# Minibinder design against a CoA-binding domain-containing protein from Alphaproteobacteria

Target sequence: MIHDPITPPSDDDFRRILTRTRTVACVGVSMNTVRPSYYVARYLSLKGKTVIPVNPGHAGKTLFGQTVRASLADIPEPVDMLDIFRRSEAVPEVVDAALEALPGLKVIWMQIGVTHPEAAAKARAAGIEVIQDRCPKIEYQRLFGELRMGGFNTGVISSKL

Starting binder: GDEELEEFVVTYFAILAEFNPDPKIIAKKSFKYIDRVVKEYKASEKLAKKLRKIVRKRLKELR

This is the structural model for those sequences.
């Protein structure tokens, strides 16, 4: 098996993806407010995204103004981005479910520490962009003016509030 | 400013720790991330030392 190297996303790729994304399905969201799998998803919601939590153990509860869904197939609207906050070993089953349930999906975003090159290749072969080992909260803060360091090194603006 | 870089390092660590049970992996990746942050933002040696101290303290708290 040949493992193709993939060019890492540029800052322009992150800006485009984060700007165009309206609806995010988040698998692996925690109900515990101190965990990143909760507060990263909450952050995206606070930035105006529709964030649909997917967790069979909490189905029917409410998070971020949305009903927690038992599965991706239960999501009643188009999804632009799938945010995977699960162990890497679970990624192939999540990608397979997404390919079946989310026909308009544009991006799969695997969180920091989450990678699966084979599943990523499968998603890319279906025309879906894949980001691995990155946090959408950190990239949003870095790129959209919440953190700036001055000059031209990242274009990030320091948040005063 | 320095506080935002601290937040990035703390967030990066917390995300790794949520789904990666191996403290060796968490440590290696977190210190590598600090090295990238220090280089990219031209952080002072004082800030770099502080960022590493934060990670060392958090590694102890994993237990």
């Amino acid at each position: 098996m040949i493992h193709d190297p993939i060019t890492p996303p540029s800052d322009d790729d992150f800006r485009r993806i984060l700007t165009r994304t309206r609806t995010v399905a988040c698998v692996g969201v925690s109900m515990n407010t101190v965990r990143p799998s909760y507060y990263v998803a909450r952050y995206l919601s606070l930035k105006g995204k529709t964030v649909i939590p997917v967790n069979p153990g909490h189905a029917g509860k409410t998070l971020f103004g949305q009903t927690v869904r038992a599965s991706l197939a239960d999501i009643p609207e188009p999804v632009d981005m799938l945010d995977i906050f699960r162990r890497s070993e679970a990624v192939p089953e999540v990608v397979d479910a997404a390919l079946e349930a989310l026909p308009g999906l544009k991006v799969i975003w695997m969180q920091i520490g989450v990678t699966h090159p084979e599943a990523a290749a499968k998603a890319r072969a279906a025309g879906i962009e894949v980001i691995q080992d990155r946090c959408p909260k950190i990239e949003y803060q870095r790129l959209f003016g919440e953190l700036r360091m001055g000059g031209f090194n990242t274009g990030v603006i320091s948040s005063k509030l | 400013g320095d506080e935002e870089l601290e937040e990035f390092v703390v967030t990066y660590f917390a995300i790794l720790a949520e789904f990666n049970p191996d403290p060796k992996i968490i440590a290696k990746k977190s210190f590598k991330y600090i090295d990238r942050v220090v280089k990219e933002y031209k952080a002072s040696e004082k800030l770099a030392k502080k960022l590493r101290k934060i990670v060392r303290k958090r590694l102890k708290e994993l237990r």

All structures here are computer models, and every effect on binding is predicted from them rather than measured.

## Round 1: L16E and E18Q

With L16E and E18Q, the binder is predicted to bind worse than the starting design, which remains the baseline. In its first helix, L16 rests against target I112, whereas E16 only grazes it and the binder shifts. Q18 keeps the hydrogen bonds to target S37, so replacing a hydrophobic contact with a charge at 16 is the likelier cost.

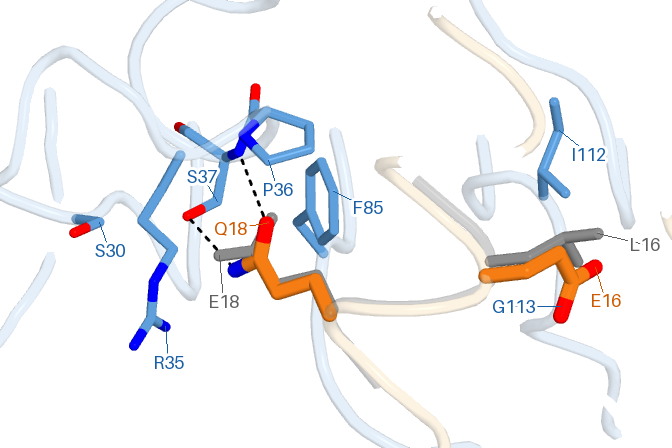
E18Q and L16E beside target R35, S37, F85 and I112, with old side chains in gray, new ones in orange and target residues in blue. Each close-up shows one of several predicted models, with close polar atoms joined by dashes; the description keeps to bonds found in a majority of the models.

## Round 2: I15F and Y33L

This pair is predicted to be strongly deleterious. Binder I15 sits among target P36, Q111, I112 and C135, while Y33, on the second helix, only brushes target I138. The variant cannot be placed reliably on the target, so crowding by the F15 ring is only a guess.

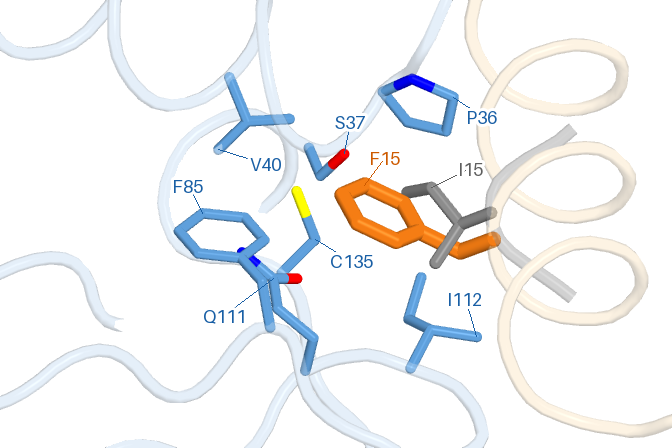
I15F with target P36, Q111, I112 and C135.

## Round 3: A14Q and F19Y

Together, A14Q and F19Y are predicted to be neutral, and neither is kept. Q14 trades alanine's contact with target P36 for a hydrogen bond to Y39, and Y19 bonds to the backbone of target F85. Binder E18 meanwhile exchanges its bonds to target S37 for a salt bridge with R35. Gains and losses may cancel.

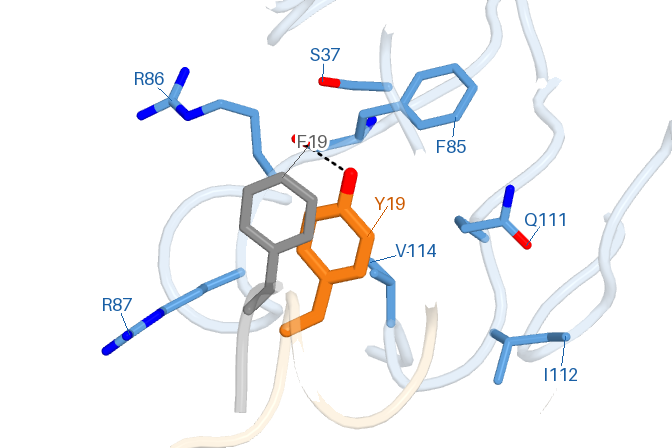
F19Y near target S37, F85, R86 and V114.

## Round 4: E7K and K29G

These swaps are predicted to impair binding. Binder E7 forms a salt bridge with target K137 and a hydrogen bond with Q141. K7 loses both, putting a positive charge where a negative one fits, and the binder moves. Neither residue at 29 holds a lasting contact, though glycine could also loosen the second helix.

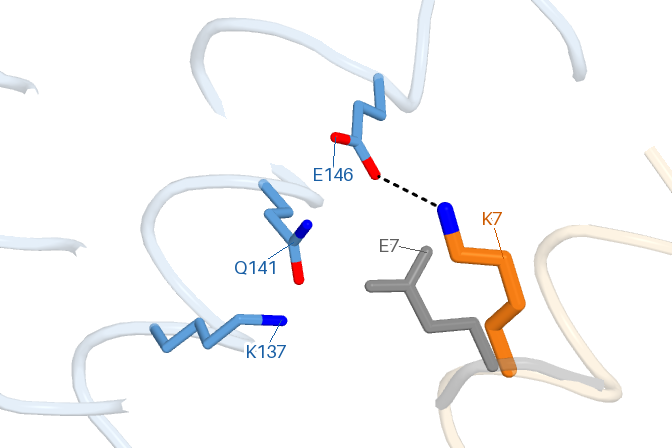
E7K near target K137, Q141 and E146.

## Round 5: E18Q and K29E

The design with E18Q and K29E ranks level with the baseline, which stays. Q18 again bonds to target S37, and E29, like the lysine, makes no lasting contact. Position 18 apparently needs no charge, which strengthens the case against L16E in round 1.

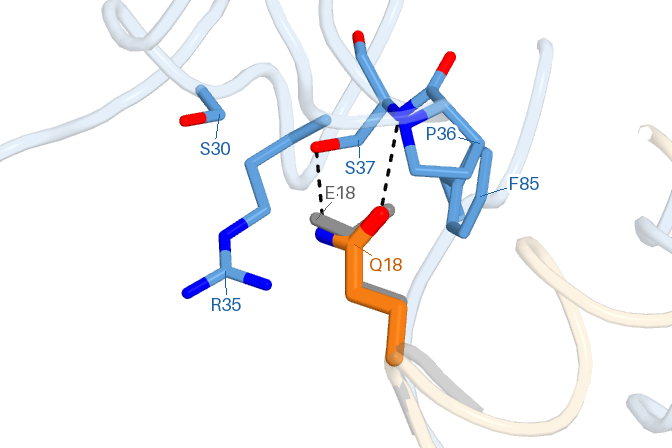
E18Q beside target R35, P36, S37 and F85.

## Round 6: G1Y and E18N

G1Y with E18N is predicted to leave binding essentially unchanged and is not adopted. At the binder's N-terminus, Y1 leans on target M149, which glycine only skims. The shorter N18 gives up target S37 but hydrogen bonds to R35, suggesting that this polar position can use either partner.

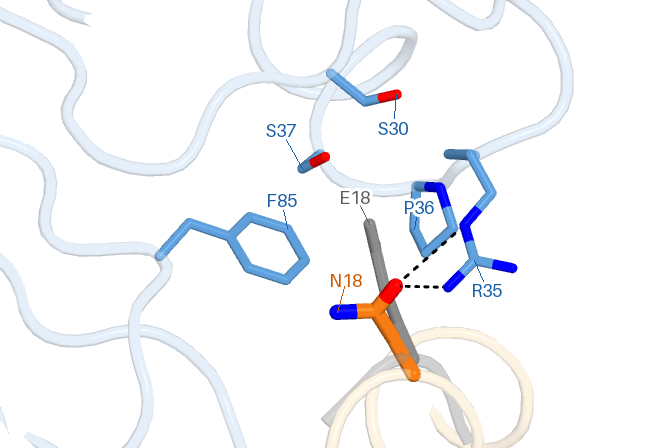
E18N with target R35, P36, S37 and F85.

## Round 7: Y33T and E40R

The Y33T and E40R variant ranks worse. These second-helix swaps remove only faint contacts, with target I138 and T154 respectively. However, the binder repositions and its E7 loses target K137 and Q141. The cost seems indirect, and the contacts do not show which swap causes it.

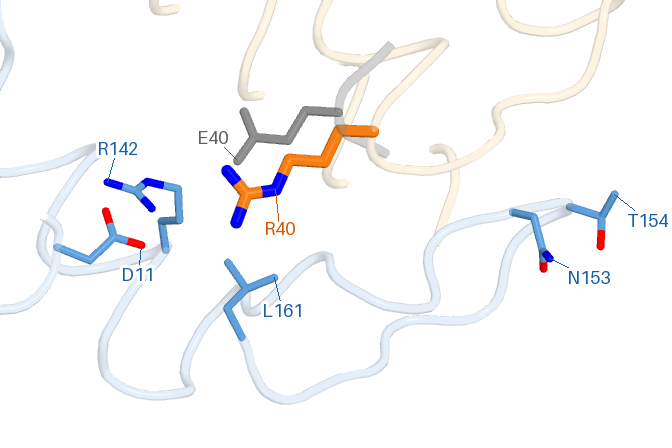
E40R near target R142, N153 and T154.

## Round 8: G1D and I15Y

This combination is predicted to bind much worse. D1 is as peripheral as glycine. Y15 keeps the isoleucine's partners, adds target V40 and F85, and hydrogen bonds to Q111, but binder L16 loses target I112. Taken with round 2, this suggests that an aromatic ring is too bulky here, despite its extra contacts.

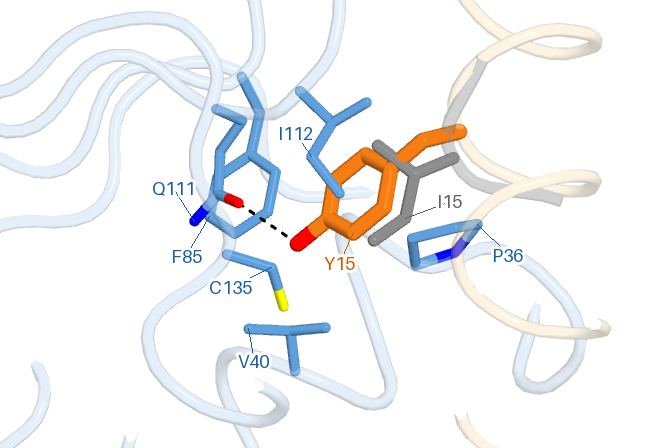
I15Y among target P36, V40, F85, Q111 and I112.

## Round 9: F19N and K29R

F19N and K29R are predicted to improve binding, and both enter the baseline. Where F19 lies against target S37 and F85, the smaller N19 touches F85 and V114 and hydrogen bonds to the I112 backbone. R29 forms a salt bridge with target D133 that lysine does not make. Either new polar link could account for the gain.

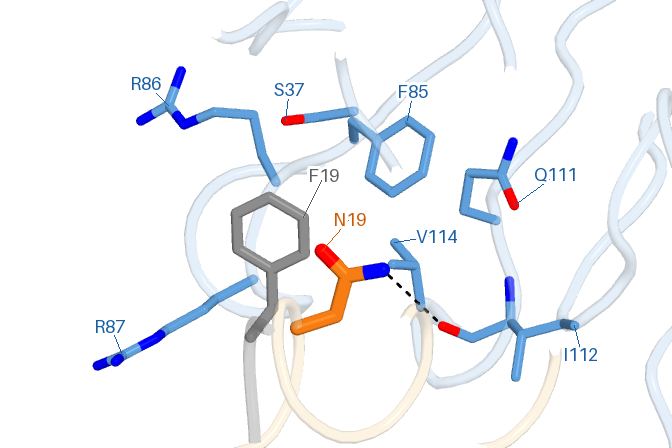
F19N near target S37, F85, I112 and V114.

## Round 10: G1T and N19L

Against the new baseline, G1T with N19L ranks worse. T1 merely brushes target R148. L19 still meets target F85 and V114, and its backbone bonds to R87, but its nonpolar side chain cannot replace the hydrogen bond to I112. That bond therefore seems to matter.

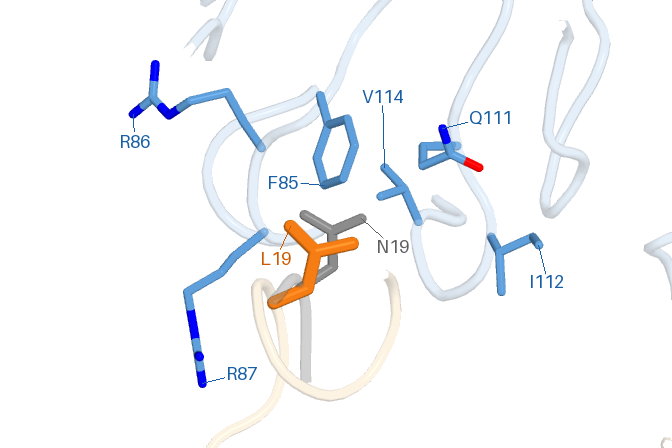
N19L with target F85, R87, I112 and V114.

## Round 11: G1S and I15V

The two swaps are predicted to be deleterious. Position 1 stays clear of the target before and after. V15, one carbon smaller than isoleucine, no longer reaches target F85 or C135, and binder N19 also loses F85. Valine probably underfills a pocket that the aromatic rings overfill.

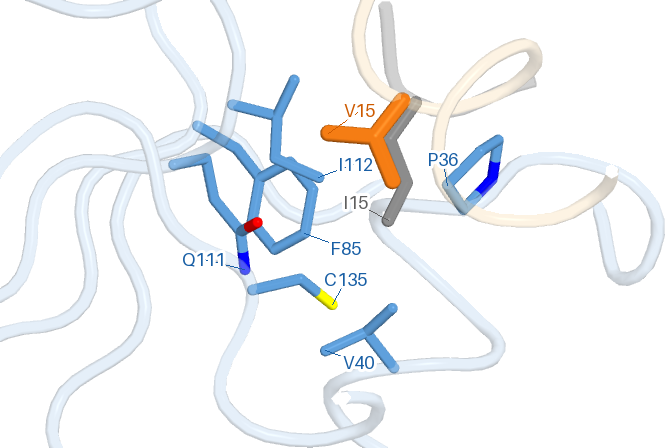
I15V among target P36, F85, Q111, I112 and C135.

## Round 12: G1D and E18A

With G1D and E18A, the design is predicted to bind worse. D1 makes no lasting contact. A18 loses the glutamate's hold on target R35 and S37, and the binder shifts, costing its E7 the bond to target Q141. Unlike glutamine or asparagine, alanine offers no side-chain hydrogen bond, which may explain the difference.

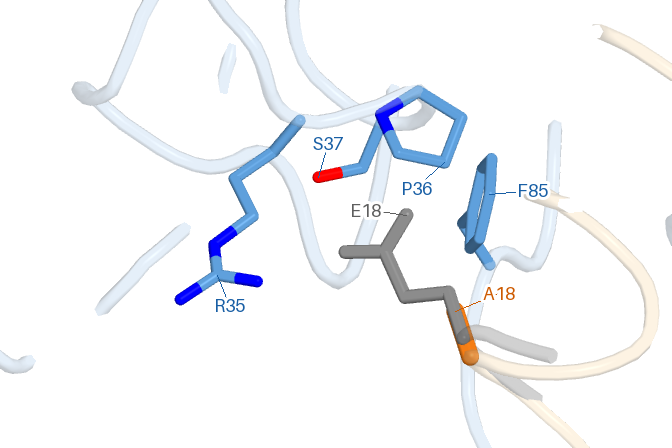
E18A beside target R35, P36, S37 and F85.

## Round 13: E4L and N20L

E4L plus N20L is predicted to be beneficial, and both swaps are carried forward. Early in the first helix, E4 contacts target L147, whereas L4 settles against Q141. In the binder's loop, L20 stays against target G113 but gives up asparagine's bond to its backbone. Leucines may be easier to bury at these edges, though their separate effects are unknown.

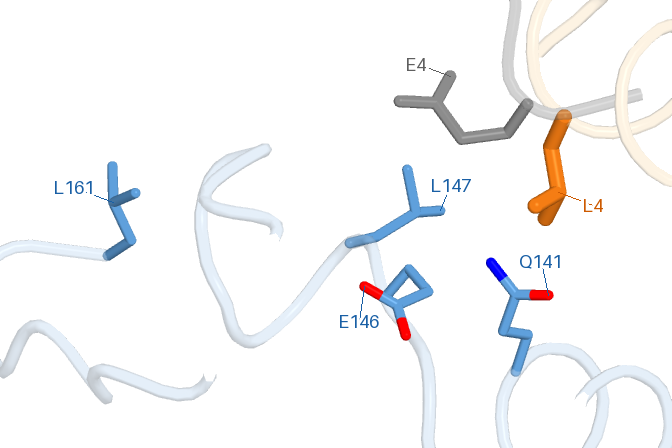
E4L near target Q141, E146 and L147.

## Round 14: L4I and Y12H

L4I and Y12H rank about even with the baseline and are set aside. I4 contacts target M149 in place of Q141, and H12 lies against target I112 as tyrosine does. Both positions appear to tolerate a similar side chain.

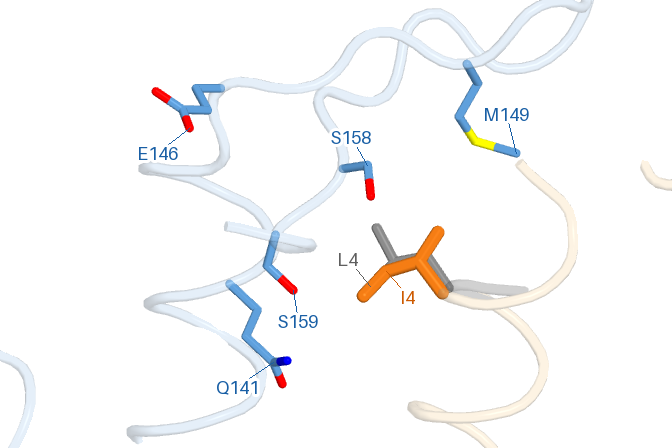
L4I near target Q141, E146 and M149.

## Round 15: F8R and L16F

This pair is predicted to impair binding severely. Binder F8 nestles against I138, Q141 and R142 on a target helix, while R8 retains only a glancing contact with R142, a like charge. F16 still meets target I112. Losing the ring at 8 is the more visible damage, although added bulk at 16 may contribute.

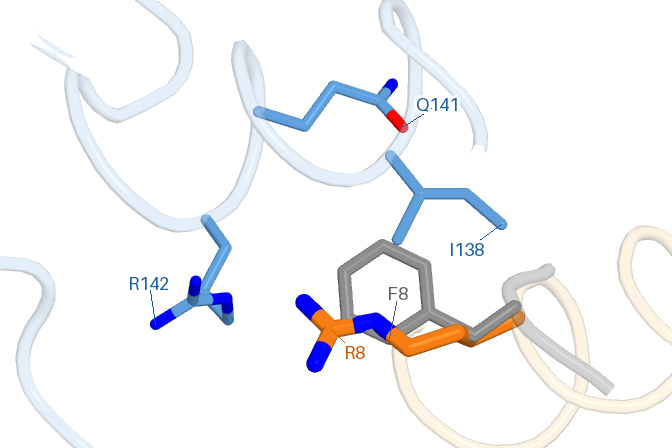
F8R with target I138, Q141 and R142.

## Round 16: L16N and E18V

The variant carrying L16N and E18V ranks far worse. N16 hardly reaches target I112, the leucine's partner, and V18 touches P36 without the glutamate's bonds to S37. Binder I15 and N19 also lose target F85. The swaps put a polar group at a hydrophobic site and the reverse, so both plausibly hurt.

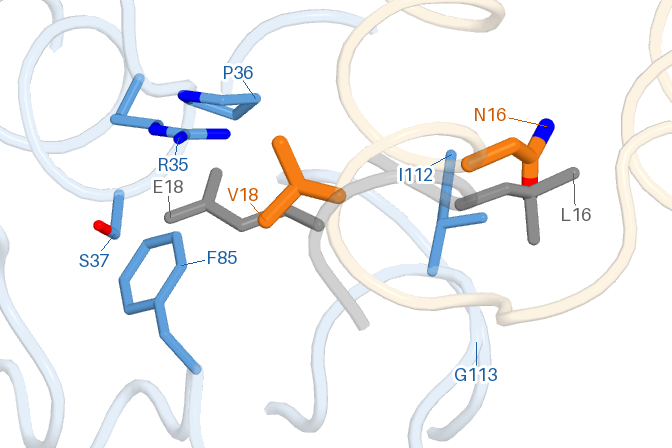
E18V and L16N near target P36, S37, F85 and I112.

## Round 17: L16Y and P21D

L16Y with P21D is predicted to bind much worse. Y16 spreads from target I112 onto G113, and D21 turns proline's contact with target R87 into a salt bridge. Yet binder L20 loses target G113, and binder R29 loses target D133. The larger ring may displace its neighbors, or the loop may need proline's rigidity.

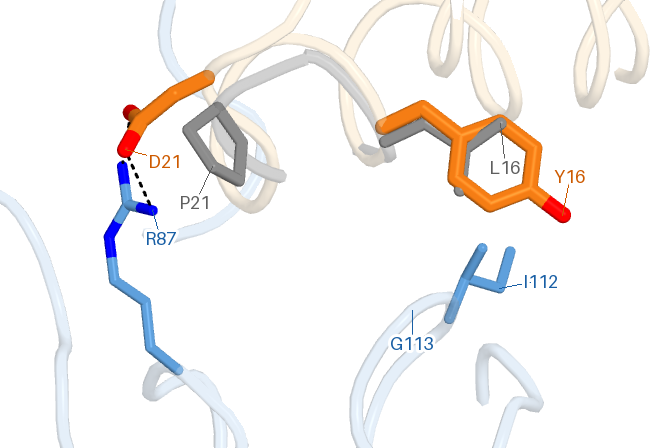
L16Y and P21D with target R87, I112 and G113.

## Round 18: E7D and N19D

These swaps are predicted to be deleterious, so the baseline stands. The shorter D7 keeps the salt bridge to target K137 but misses Q141. D19 lacks asparagine's amide hydrogen donor, loses the bond to the target I112 backbone and barely reaches F85. Either loss could explain the result.

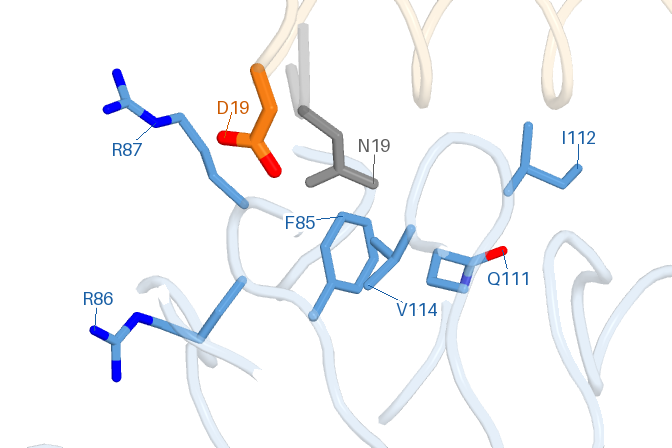
N19D near target F85, R87, I112 and V114.

## Final design

The best design comes from round 13 and carries E4L, F19N, N20L and K29R. It ranks far better than the start, with a confidently modelled interface.

Final binder: GDELLEEFVVTYFAILAENLPDPKIIAKRSFKYIDRVVKEYKASEKLAKKLRKIVRKRLKELR

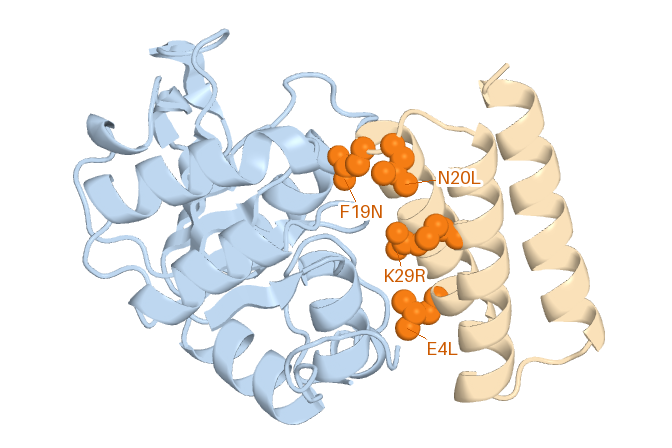
The final complex, with the target in pale blue, the binder in pale orange and side chains that differ from the start as orange spheres.

## What the target wants

The binder's first helix carries most of the interface. The predictions favor a phenylalanine at 8 against target I138, Q141 and R142, an isoleucine at 15 in the pocket between target P36, F85, Q111, I112 and C135, and a leucine at 16 against I112. Binder T11, Y12 and A14 fill in around them.

Around this core, they favor a glutamate at 7 that reaches both target K137 and Q141, and a hydrogen-bonding side chain at 18 for target S37 or R35. Asparagine at 19, bonding to the target I112 backbone, is favored together with arginine at 29 opposite target D133. Leucines at 4 and 20 are likewise supported as a pair.

Swaps were always tested in pairs, so individual blame is inferred. With that caveat, the predictions argue against aromatic rings or valine at 15, polar or aromatic residues at 16, positive charge at 7 or 8, small nonpolar residues at 18, and aspartate at 7, 19 or 21.